Scientist: A glycine sits in a short loop between two helices of our target, a DUF4148 domain-containing protein from Cyanophyceae, and an antibody Fv is modelled against it.

The target: MLKYFTFAAVGLSTLMLPMAAQAGELTQREIHQERRIAQGVKSGELNPQELRNLQRREASIAAQRFRFAHNGNGLQPWERRIVNQRLDNVSHSIYKDKHD

The starting Fv: VH: EVQLVESGGDLVKPGGSLKLSCAASRFTSSNYAMSWVRQTPDKRLEWVATISSDGSNKYYPDSVKGRFTISRDNAKNTLYLQMSSLRSEDTAMYYCARNWFFILEYWGQGTSVTVSS VL: DVVMTQTPLSLPVSLGDQASISCRSSQSIDEFLIFQSLHWYLQKPGQSPKVLMYKHYNLESGVSDRFSGSGSGTDFTLKISRVEAEDLGVYFCSQSYFYPLTFGAGTKLELK

Here is the predicted structure of the unmutated complex.
């Protein structure tokens, strides 16, 4: 496994030329959230239960984004809004879990 | 290479108190969560406490919660375990360890605590 | 708490033998997305424990490839393809799926 906490949907970001510029906005948000989670585990701010809950949610979001992007109509504005809202909720949970 | 040296183990009576220290060297301890683990006379290992890198989060099993306090002084690169209300079942070799995530990557050589009447 | 059960508790071997150590958890500790929950430590005589293998089957740096790990869910195995004198000691499995972190009782690998 390339990264300790990498979700399958995040992909091979380290192999790509200017990763941030080539990855979609939502994919970049998913990568940033994974890094925040990994840092919280390394620092000891997140416990094993919090880690698993956050990783399950991230995987679910990535799977939903993939399904939206491949349902034949591409990623529509309202589908982007759903994914962004879920990412916002995860971002808040990471912050709260680190400060509990 | 990482070096961890525990000290402060002693013979104490039940109900007594003791403070253990762990001097860390050859790495910056403030970058890592740290733990205490004990090995009882029957050679079983028991996790005792974990503290986050900045000291803001502390975790304990029920067997020691309320009696033991983990702390750290990052300016001195030192980890502590304050033990109180000691019982005979707390008799063990106490190791400090540097966490790599939830793995106890490096262990010290241990300091011996004996709780006996 | 997750109870970790190791078998056998004592494993007498001759040098060059293949050895197999079992670790069973009281509940599932294997999850596809986090391969961090089962680890192995070796305590050689007179020494403190050292991490041998982490996240199921990843060898620590400097550990011989004679060691391998397998298993999932609740049943895990550590294998040594050819036992050498430096492998003798007590092997502990450990889970990090839940706090408290818990350990097996150990398997003593010793010469016949």
């Amino acid at each position: 496994m390339l990264k300790y906490f990498t979700f399958a949907a995040v992909g091979l970001s380290t192999l790509m030329l200017p990763m941030a510029a080539q990855a979609g906005e939502l994919t970049q948000r998913e990568i940033h959230q994974e890094r925040r989670i990994a840092q919280g585990v390394k620092s000891g701010e997140l416990n094993p239960q919090e880690l698993r809950n956050l990783q399950r949610r991230e995987a679910s979001i990535a799977a939903q984004r993939f399904r939206f992007a491949h349902n034949g109509n591409g990623l529509q504005p309202w589908e982007r809004r759903i994914v962004n809202q879920r990412l916002d909720n995860v971002s808040h949970s990471i912050y709260k879990d680190k400060h509990d | 290479e990482v070096q961890l040296v525990e000290s402060g183990g002693d013979l104490v009576k039940p109900g007594g108190s003791l403070k253990l220290s762990c001097a860390a060297s050859r790495f910056t301890s403030s970058n890592y969560a740290m733990s205490w683990v004990r090995q009882t006379p029957d050679k079983r290992l028991e996790w005792v406490a974990t503290i986050s890198s900045d000291g803001s989060n502390k975790y304990y099993p029920d067997s020691v919660k309320g009696r033991f306090t983990i702390s750290r002084d990052n300016a001195k690169n030192t980890l502590y375990l304050q033990m109180s209300s000691l019982r005979s079942e707390d008799t063990a070799m106490y190791y400090c360890a540097r966490n790599w995530f939830f793995i106890l990557e490096y262990w010290g050589q241990g300091t011996s605590v004996t709780v006996s009447s | 708490d997750v109870v970790m059960t190791q078998t056998p508790l004592s494993l007498p071997v001759s040098l060059g033998d293949q050895a197999s150590i079992s670790c069973r958890s009281s509940q599932s500790i294997d999850e596809f997305l986090i391969f961090q929950s089962l680890h192995w430590y070796l305590q050689k005589p007179g020494q403190s424990p050292k991490v041998l293998m982490y996240k199921h089957y990843n060898l620590e740096s400097g550990v011989s490839d004679r060691f391998s790990g397998s298993g999932s869910g609740t049943d895990f195995t550590l294998k040594i393809s050819r036992v050498e004198a430096e492998d003798l000691g007590v092997y502990f499995c450990s889970q990090s799926y839940f706090y408290p972190l818990t350990f097996g009782a150990g398997t003593k690998l010793e010469l016949k």

Colleague: Every structure and outcome here is computed, and none is measured. Numbering is sequential along each chain, and residues without VH or VL are the target's. That glycine, G44, faces CDR-H2, while CDR-H3 covers V41 and VL meets R52.

Scientist: Does VH Y59L + VL Y97W favour or disfavour binding?

Colleague: It is predicted to disfavour it. VH Y59 hydrogen-bonds to the G44 and E45 backbone, which leucine's side chain cannot do, and VL Y97 lies against R52. The variant has no reliable pose, so either substitution could be responsible.

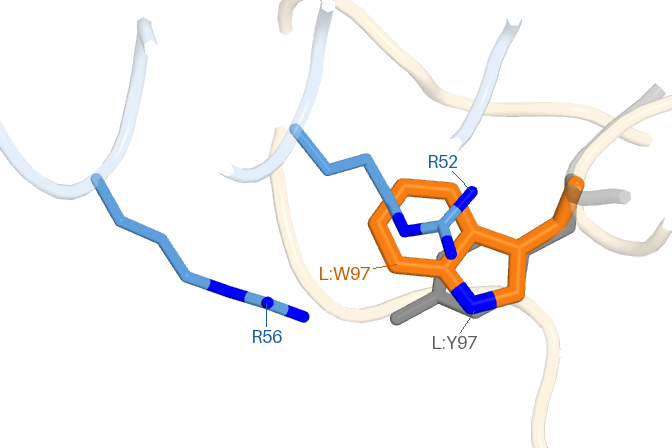
VL Y97W laid onto the earlier pose near R52 and R56, with the old side chain grey, the new orange and the target blue. Each close-up shows one of several predicted models, with close polar atoms joined by dashes; some don't hold up in repeat predictions, and the text doesn't count them.

Scientist: True or false: VL I34T + VL S96G changes binding very little.

Colleague: True, as predicted. In CDR-L1, VL 34 trades packing on Q55 for a backbone hydrogen bond to it, perhaps an even exchange. VL 96 only grazes P48 either way. The start remains the running best.

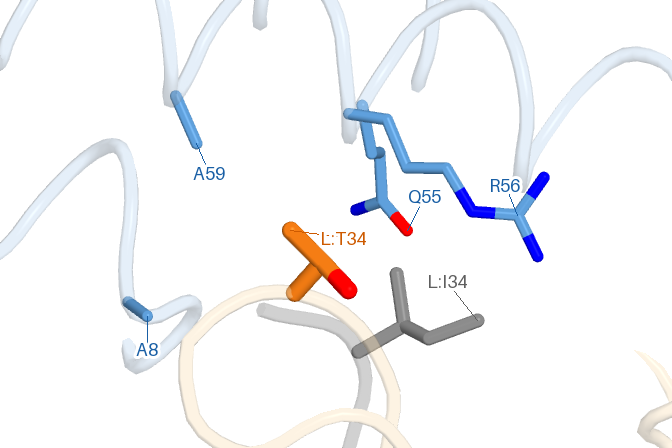
VL I34T near Q55 and R56, with the old binder laid onto the new pose.

Scientist: Is VH S53T + VL F35I a poorer binder than the running best?

Colleague: No, a better one in the prediction, and both carry forward. VH T53 keeps serine's backbone bond to S43. VL F35 had no stable contact, but in a shifted pose isoleucine reaches the hydrophobic V41 and L51. That may help, though neither substitution is isolated.

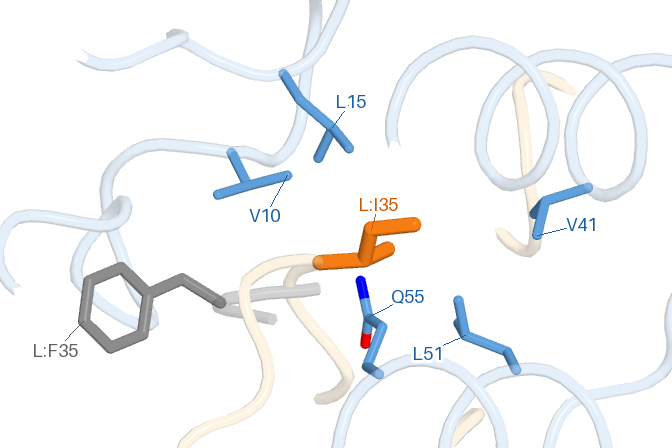
VL F35I near V41 and L51, with the old binder laid onto the new pose.

Scientist: Where does VL F98N land relative to the running best?

Colleague: Above it in the prediction, so it stays. This CDR-L3 position goes from packing on R52 to hydrogen-bonding with it, and an amide oxygen plausibly suits arginine's donors. The gain comes even though the pose shifts and VL I35 leaves V41 and L51.

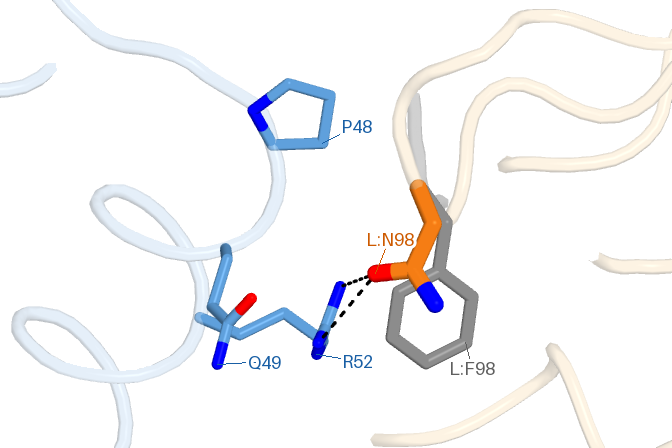
VL F98N beside P48, Q49 and R52.

Scientist: Evaluate VH Y59L + VL L33T: better, worse or equivalent?

Colleague: A far worse binder, computationally. VH 59 loses its bond to the G44 backbone and its packing on N47, VL 33 comes off R52, and the pose moves. Both designs with VH Y59L suffer, which suggests the tyrosine matters, although each has a second substitution.

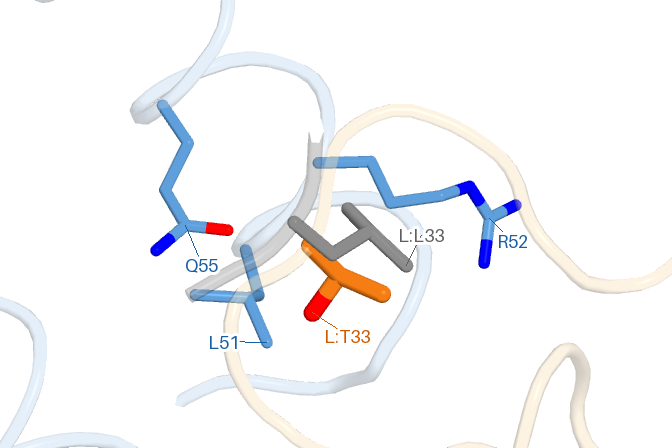
VL L33T near L51, R52 and Q55.

Scientist: Comment on whether VH W100Y + VL L33P favours binding.

Colleague: It is predicted to, and becomes the running best. In CDR-H3, tryptophan lay against K3 and K42. Tyrosine keeps K42, packs on M1 and Y4, and hydrogen-bonds to the M1 backbone, while VH F101 and VH I103 also reach Y4. VL P33 gives up R52 and just brushes T6. A closer fit to the N-terminal segment may explain the pair's gain.

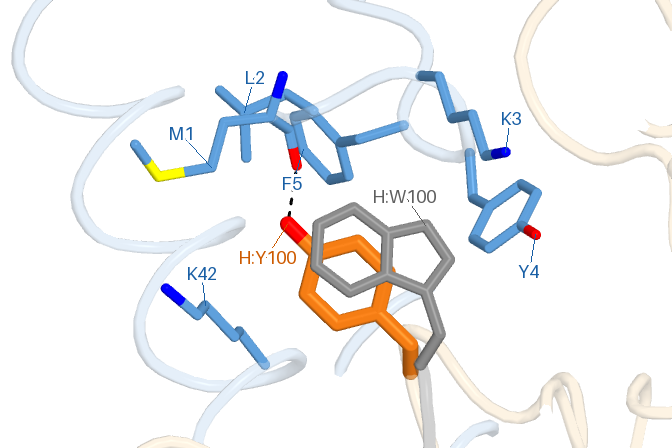
VH W100Y among M1, K3, Y4 and K42.

Scientist: True or false: VH S52E + VH N57Y changes binding very little.

Colleague: False; predicted binding deteriorates sharply, with no dependable pose. VH S52 sits against G44, and VH N57 skims G44, E45 and K98. Larger side chains may crowd this loop, and glutamate could repel E45.

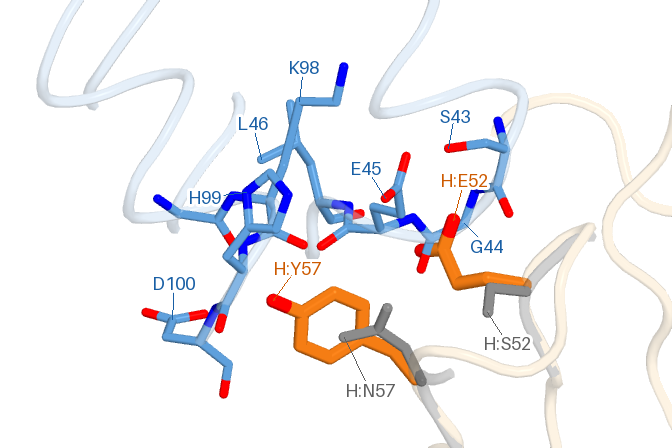
VH S52E + VH N57Y laid onto the earlier pose near G44, E45 and K98.

Scientist: Is VL P33Q + VL S96N a poorer binder?

Colleague: Yes, the model makes it poorer. VL 33 loses its faint touch on T6, and VL 96 still only grazes P48. Elsewhere, VL I34 leaves A8 and VH Y59 leaves N47. Proline may help shape CDR-L1, but the direct contacts explain little.

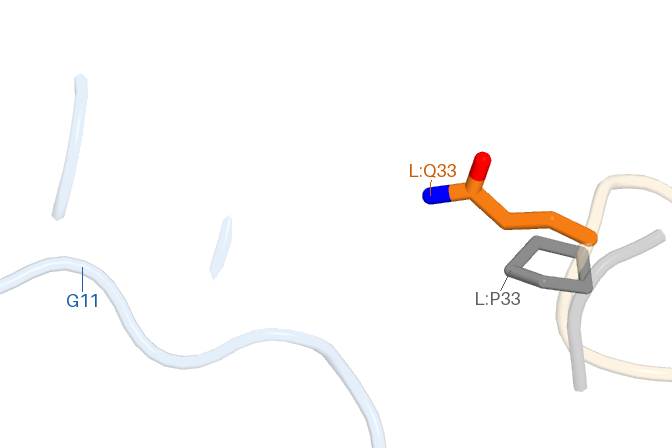
VL P33Q near G11.

Scientist: Where does VL I34L + VL Y99S land?

Colleague: Below the running best in predicted binding. VL L34 keeps A8 and Q55 and adds T6. VL S99 keeps P48 and gains a backbone bond to Q49, but loses the tyrosine's packing on N47, which VH Y59 also leaves. Uncovering N47 may be the cost.

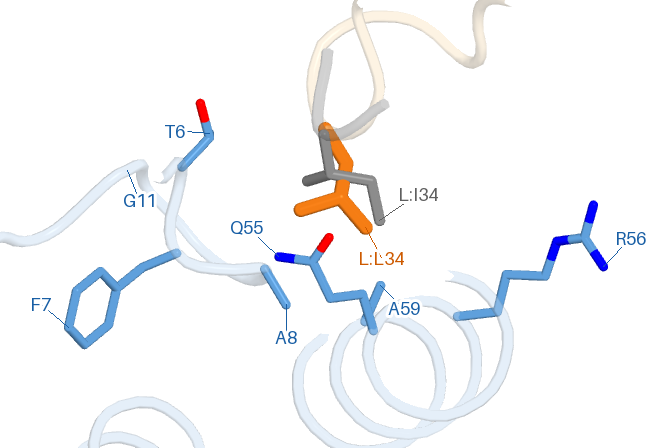
VL I34L near T6, A8 and Q55.

Scientist: Evaluate the reversal VL N98F: better, worse or equivalent?

Colleague: Worse, by prediction. Asparagine by now hydrogen-bonds to both Q49 and R52, whereas phenylalanine only rests on R52. The pose shifts, and CDR-H3 loses contacts with L2, Y4 and K42. The amide is thus preferred in both backgrounds.

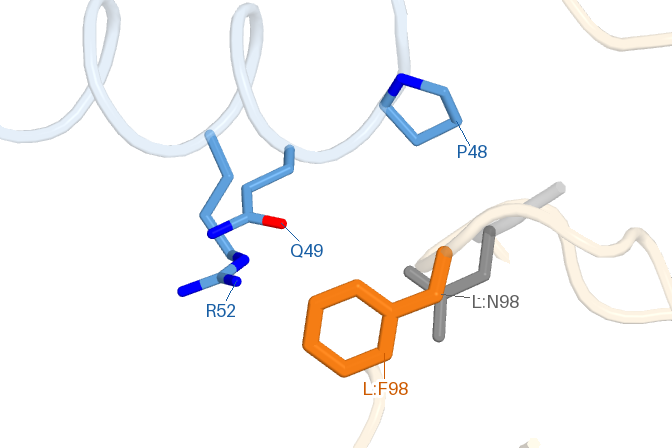
VL N98F beside P48, Q49 and R52.

Scientist: Does VH S52H + VH Y100W favour or disfavour binding?

Colleague: It strongly disfavours predicted binding, and no trustworthy pose emerges. Tryptophan lacks the hydroxyl of VH Y100, which bonds to M1, yet earlier designs accommodate it. I therefore suspect histidine's bulk against G44.

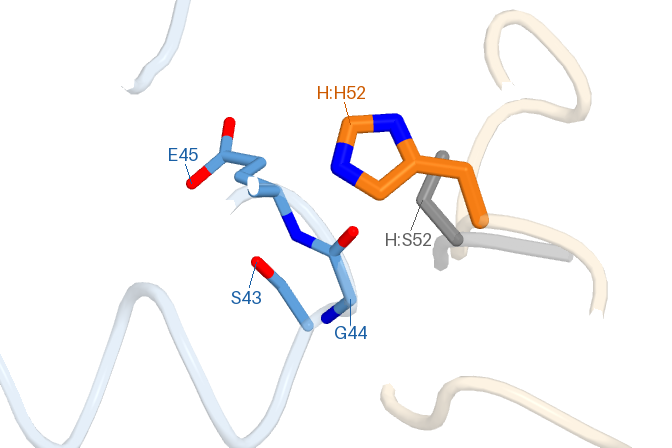
VH S52H beside S43, G44 and E45.

Scientist: True or false: VL Y54E + VL Y99I changes binding very little.

Colleague: False; computed binding falls a long way. The framework residue VL Y54 packs on Y4, while glutamate finds no lasting partner. The pose moves, and VH Y100 leaves Y4 and K42. VL I99 still covers N47 and P48 and adds a backbone bond to Q49, so disruption around Y4 seems the likelier cause.

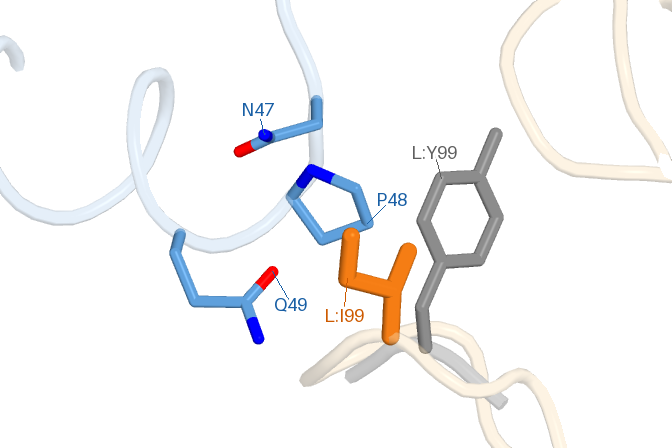
VL Y99I beside N47, P48 and Q49.

Scientist: Is VH N57K a poorer binder?

Colleague: No, it is predicted to be better, and is the new running best. Asparagine hardly reached the target, but lysine hydrogen-bonds to the backbone of E45 and D97 and packs on D100. Its length and positive charge probably suit this acidic patch, outweighing a lost bond from VL K55 to the Y4 backbone.

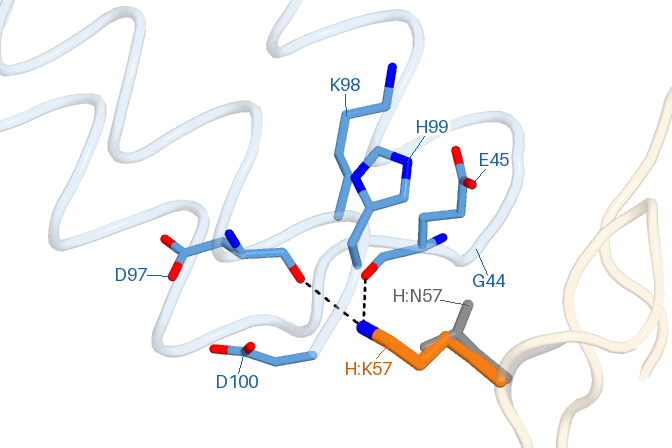
VH N57K near E45, D97 and D100.

Scientist: Where does VH A33N + VH F101T land?

Colleague: Below the running best, as modelled. In CDR-H1, asparagine turns a glancing contact into hydrogen bonds with the V41, K42 and G44 backbone. But VH F101 spans Y4, F5, A38, V41 and K42, and threonine keeps only F5 and V41. The new bonds apparently cannot repay the lost packing.

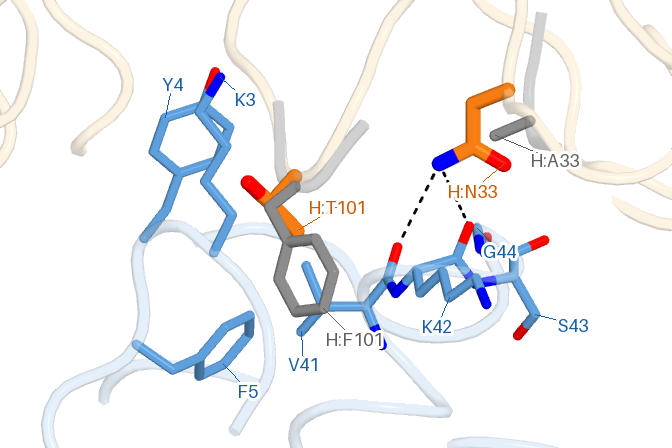
VH A33N + VH F101T near F5, V41, K42 and G44.

Scientist: Evaluate VH S52D + VH F101Y: better, worse or equivalent?

Colleague: A worse binder, the prediction says. VH D52 still meets G44, and VH Y101 keeps the phenylalanine's partners and adds L2, though VH E105 leaves Y4. The contacts hardly explain it. An acid near E45 or a hydroxyl in a hydrophobic patch could be costly.

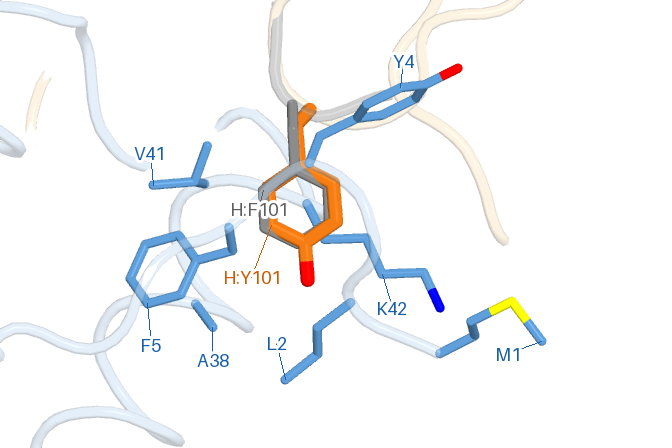
VH F101Y among L2, Y4, F5, A38, V41 and K42.

Scientist: Comment on whether VH F101L favours binding.

Colleague: It is expected to disfavour it. Leucine holds Y4, F5 and V41 but loses A38 and K42, and VL Y97 drops a hydrogen bond to R52. New contacts elsewhere do not compensate. Hydrophobicity alone seems insufficient here without the ring's reach.

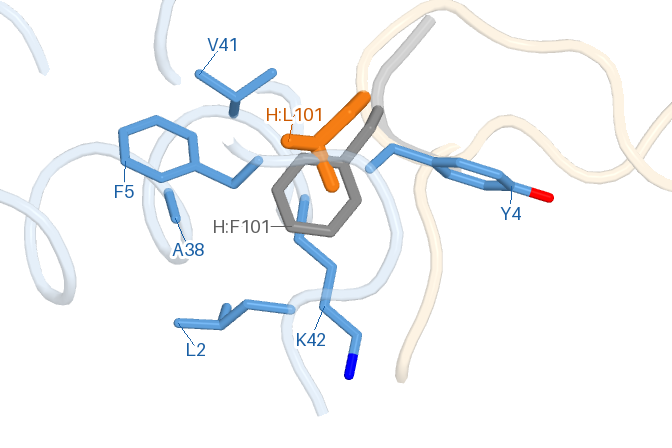
VH F101L among Y4, F5, A38, V41 and K42.

Scientist: Which design is best overall?

Colleague: The one with VH S53T + VH N57K + VH W100Y + VL L33P + VL F35I + VL F98N. It is predicted to bind far better than the start, with a confidently modelled interface.

Its sequence: VH: EVQLVESGGDLVKPGGSLKLSCAASRFTSSNYAMSWVRQTPDKRLEWVATISTDGSKKYYPDSVKGRFTISRDNAKNTLYLQMSSLRSEDTAMYYCARNYFFILEYWGQGTSVTVSS VL: DVVMTQTPLSLPVSLGDQASISCRSSQSIDEFPIIQSLHWYLQKPGQSPKVLMYKHYNLESGVSDRFSGSGSGTDFTLKISRVEAEDLGVYFCSQSYNYPLTFGAGTKLELK

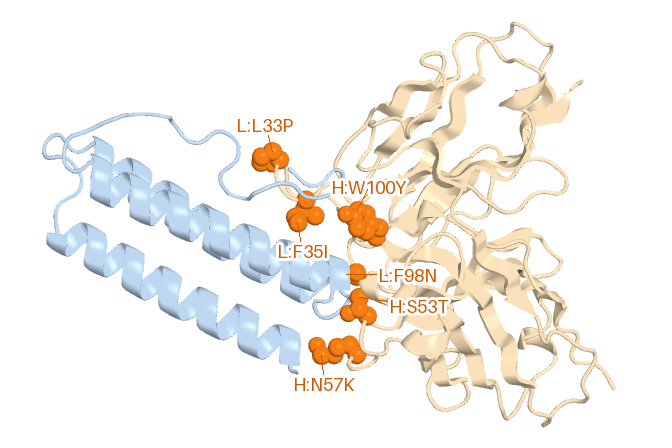
The final complex, with the target pale blue, the binder pale orange and the changed side chains as orange spheres.

Scientist: So what does this target want from a binder?

Colleague: The predictions favour phenylalanine at VH 101, bridging the N-terminal segment and the A38 to K42 helix, with VH F102 on V41, P48 and L51 and tyrosines at VH 100 and VL 54 around Y4. At the G44 loop they favour a small serine at VH 52, a hydrogen-bonding tyrosine at VH 59, and lysine at VH 57 reaching the acidic patch. R52 suits polar partners, namely VL N98, VL Y97 and a salt bridge from VL E31, while VL Y99 covers N47 and P48.

They argue against shrinking VH 101 or putting phenylalanine at VL 98. On weaker evidence, from paired substitutions, they also disfavour bulk or negative charge at VH 52 and replacing the tyrosines at VH 59, VL 54 and VL 99.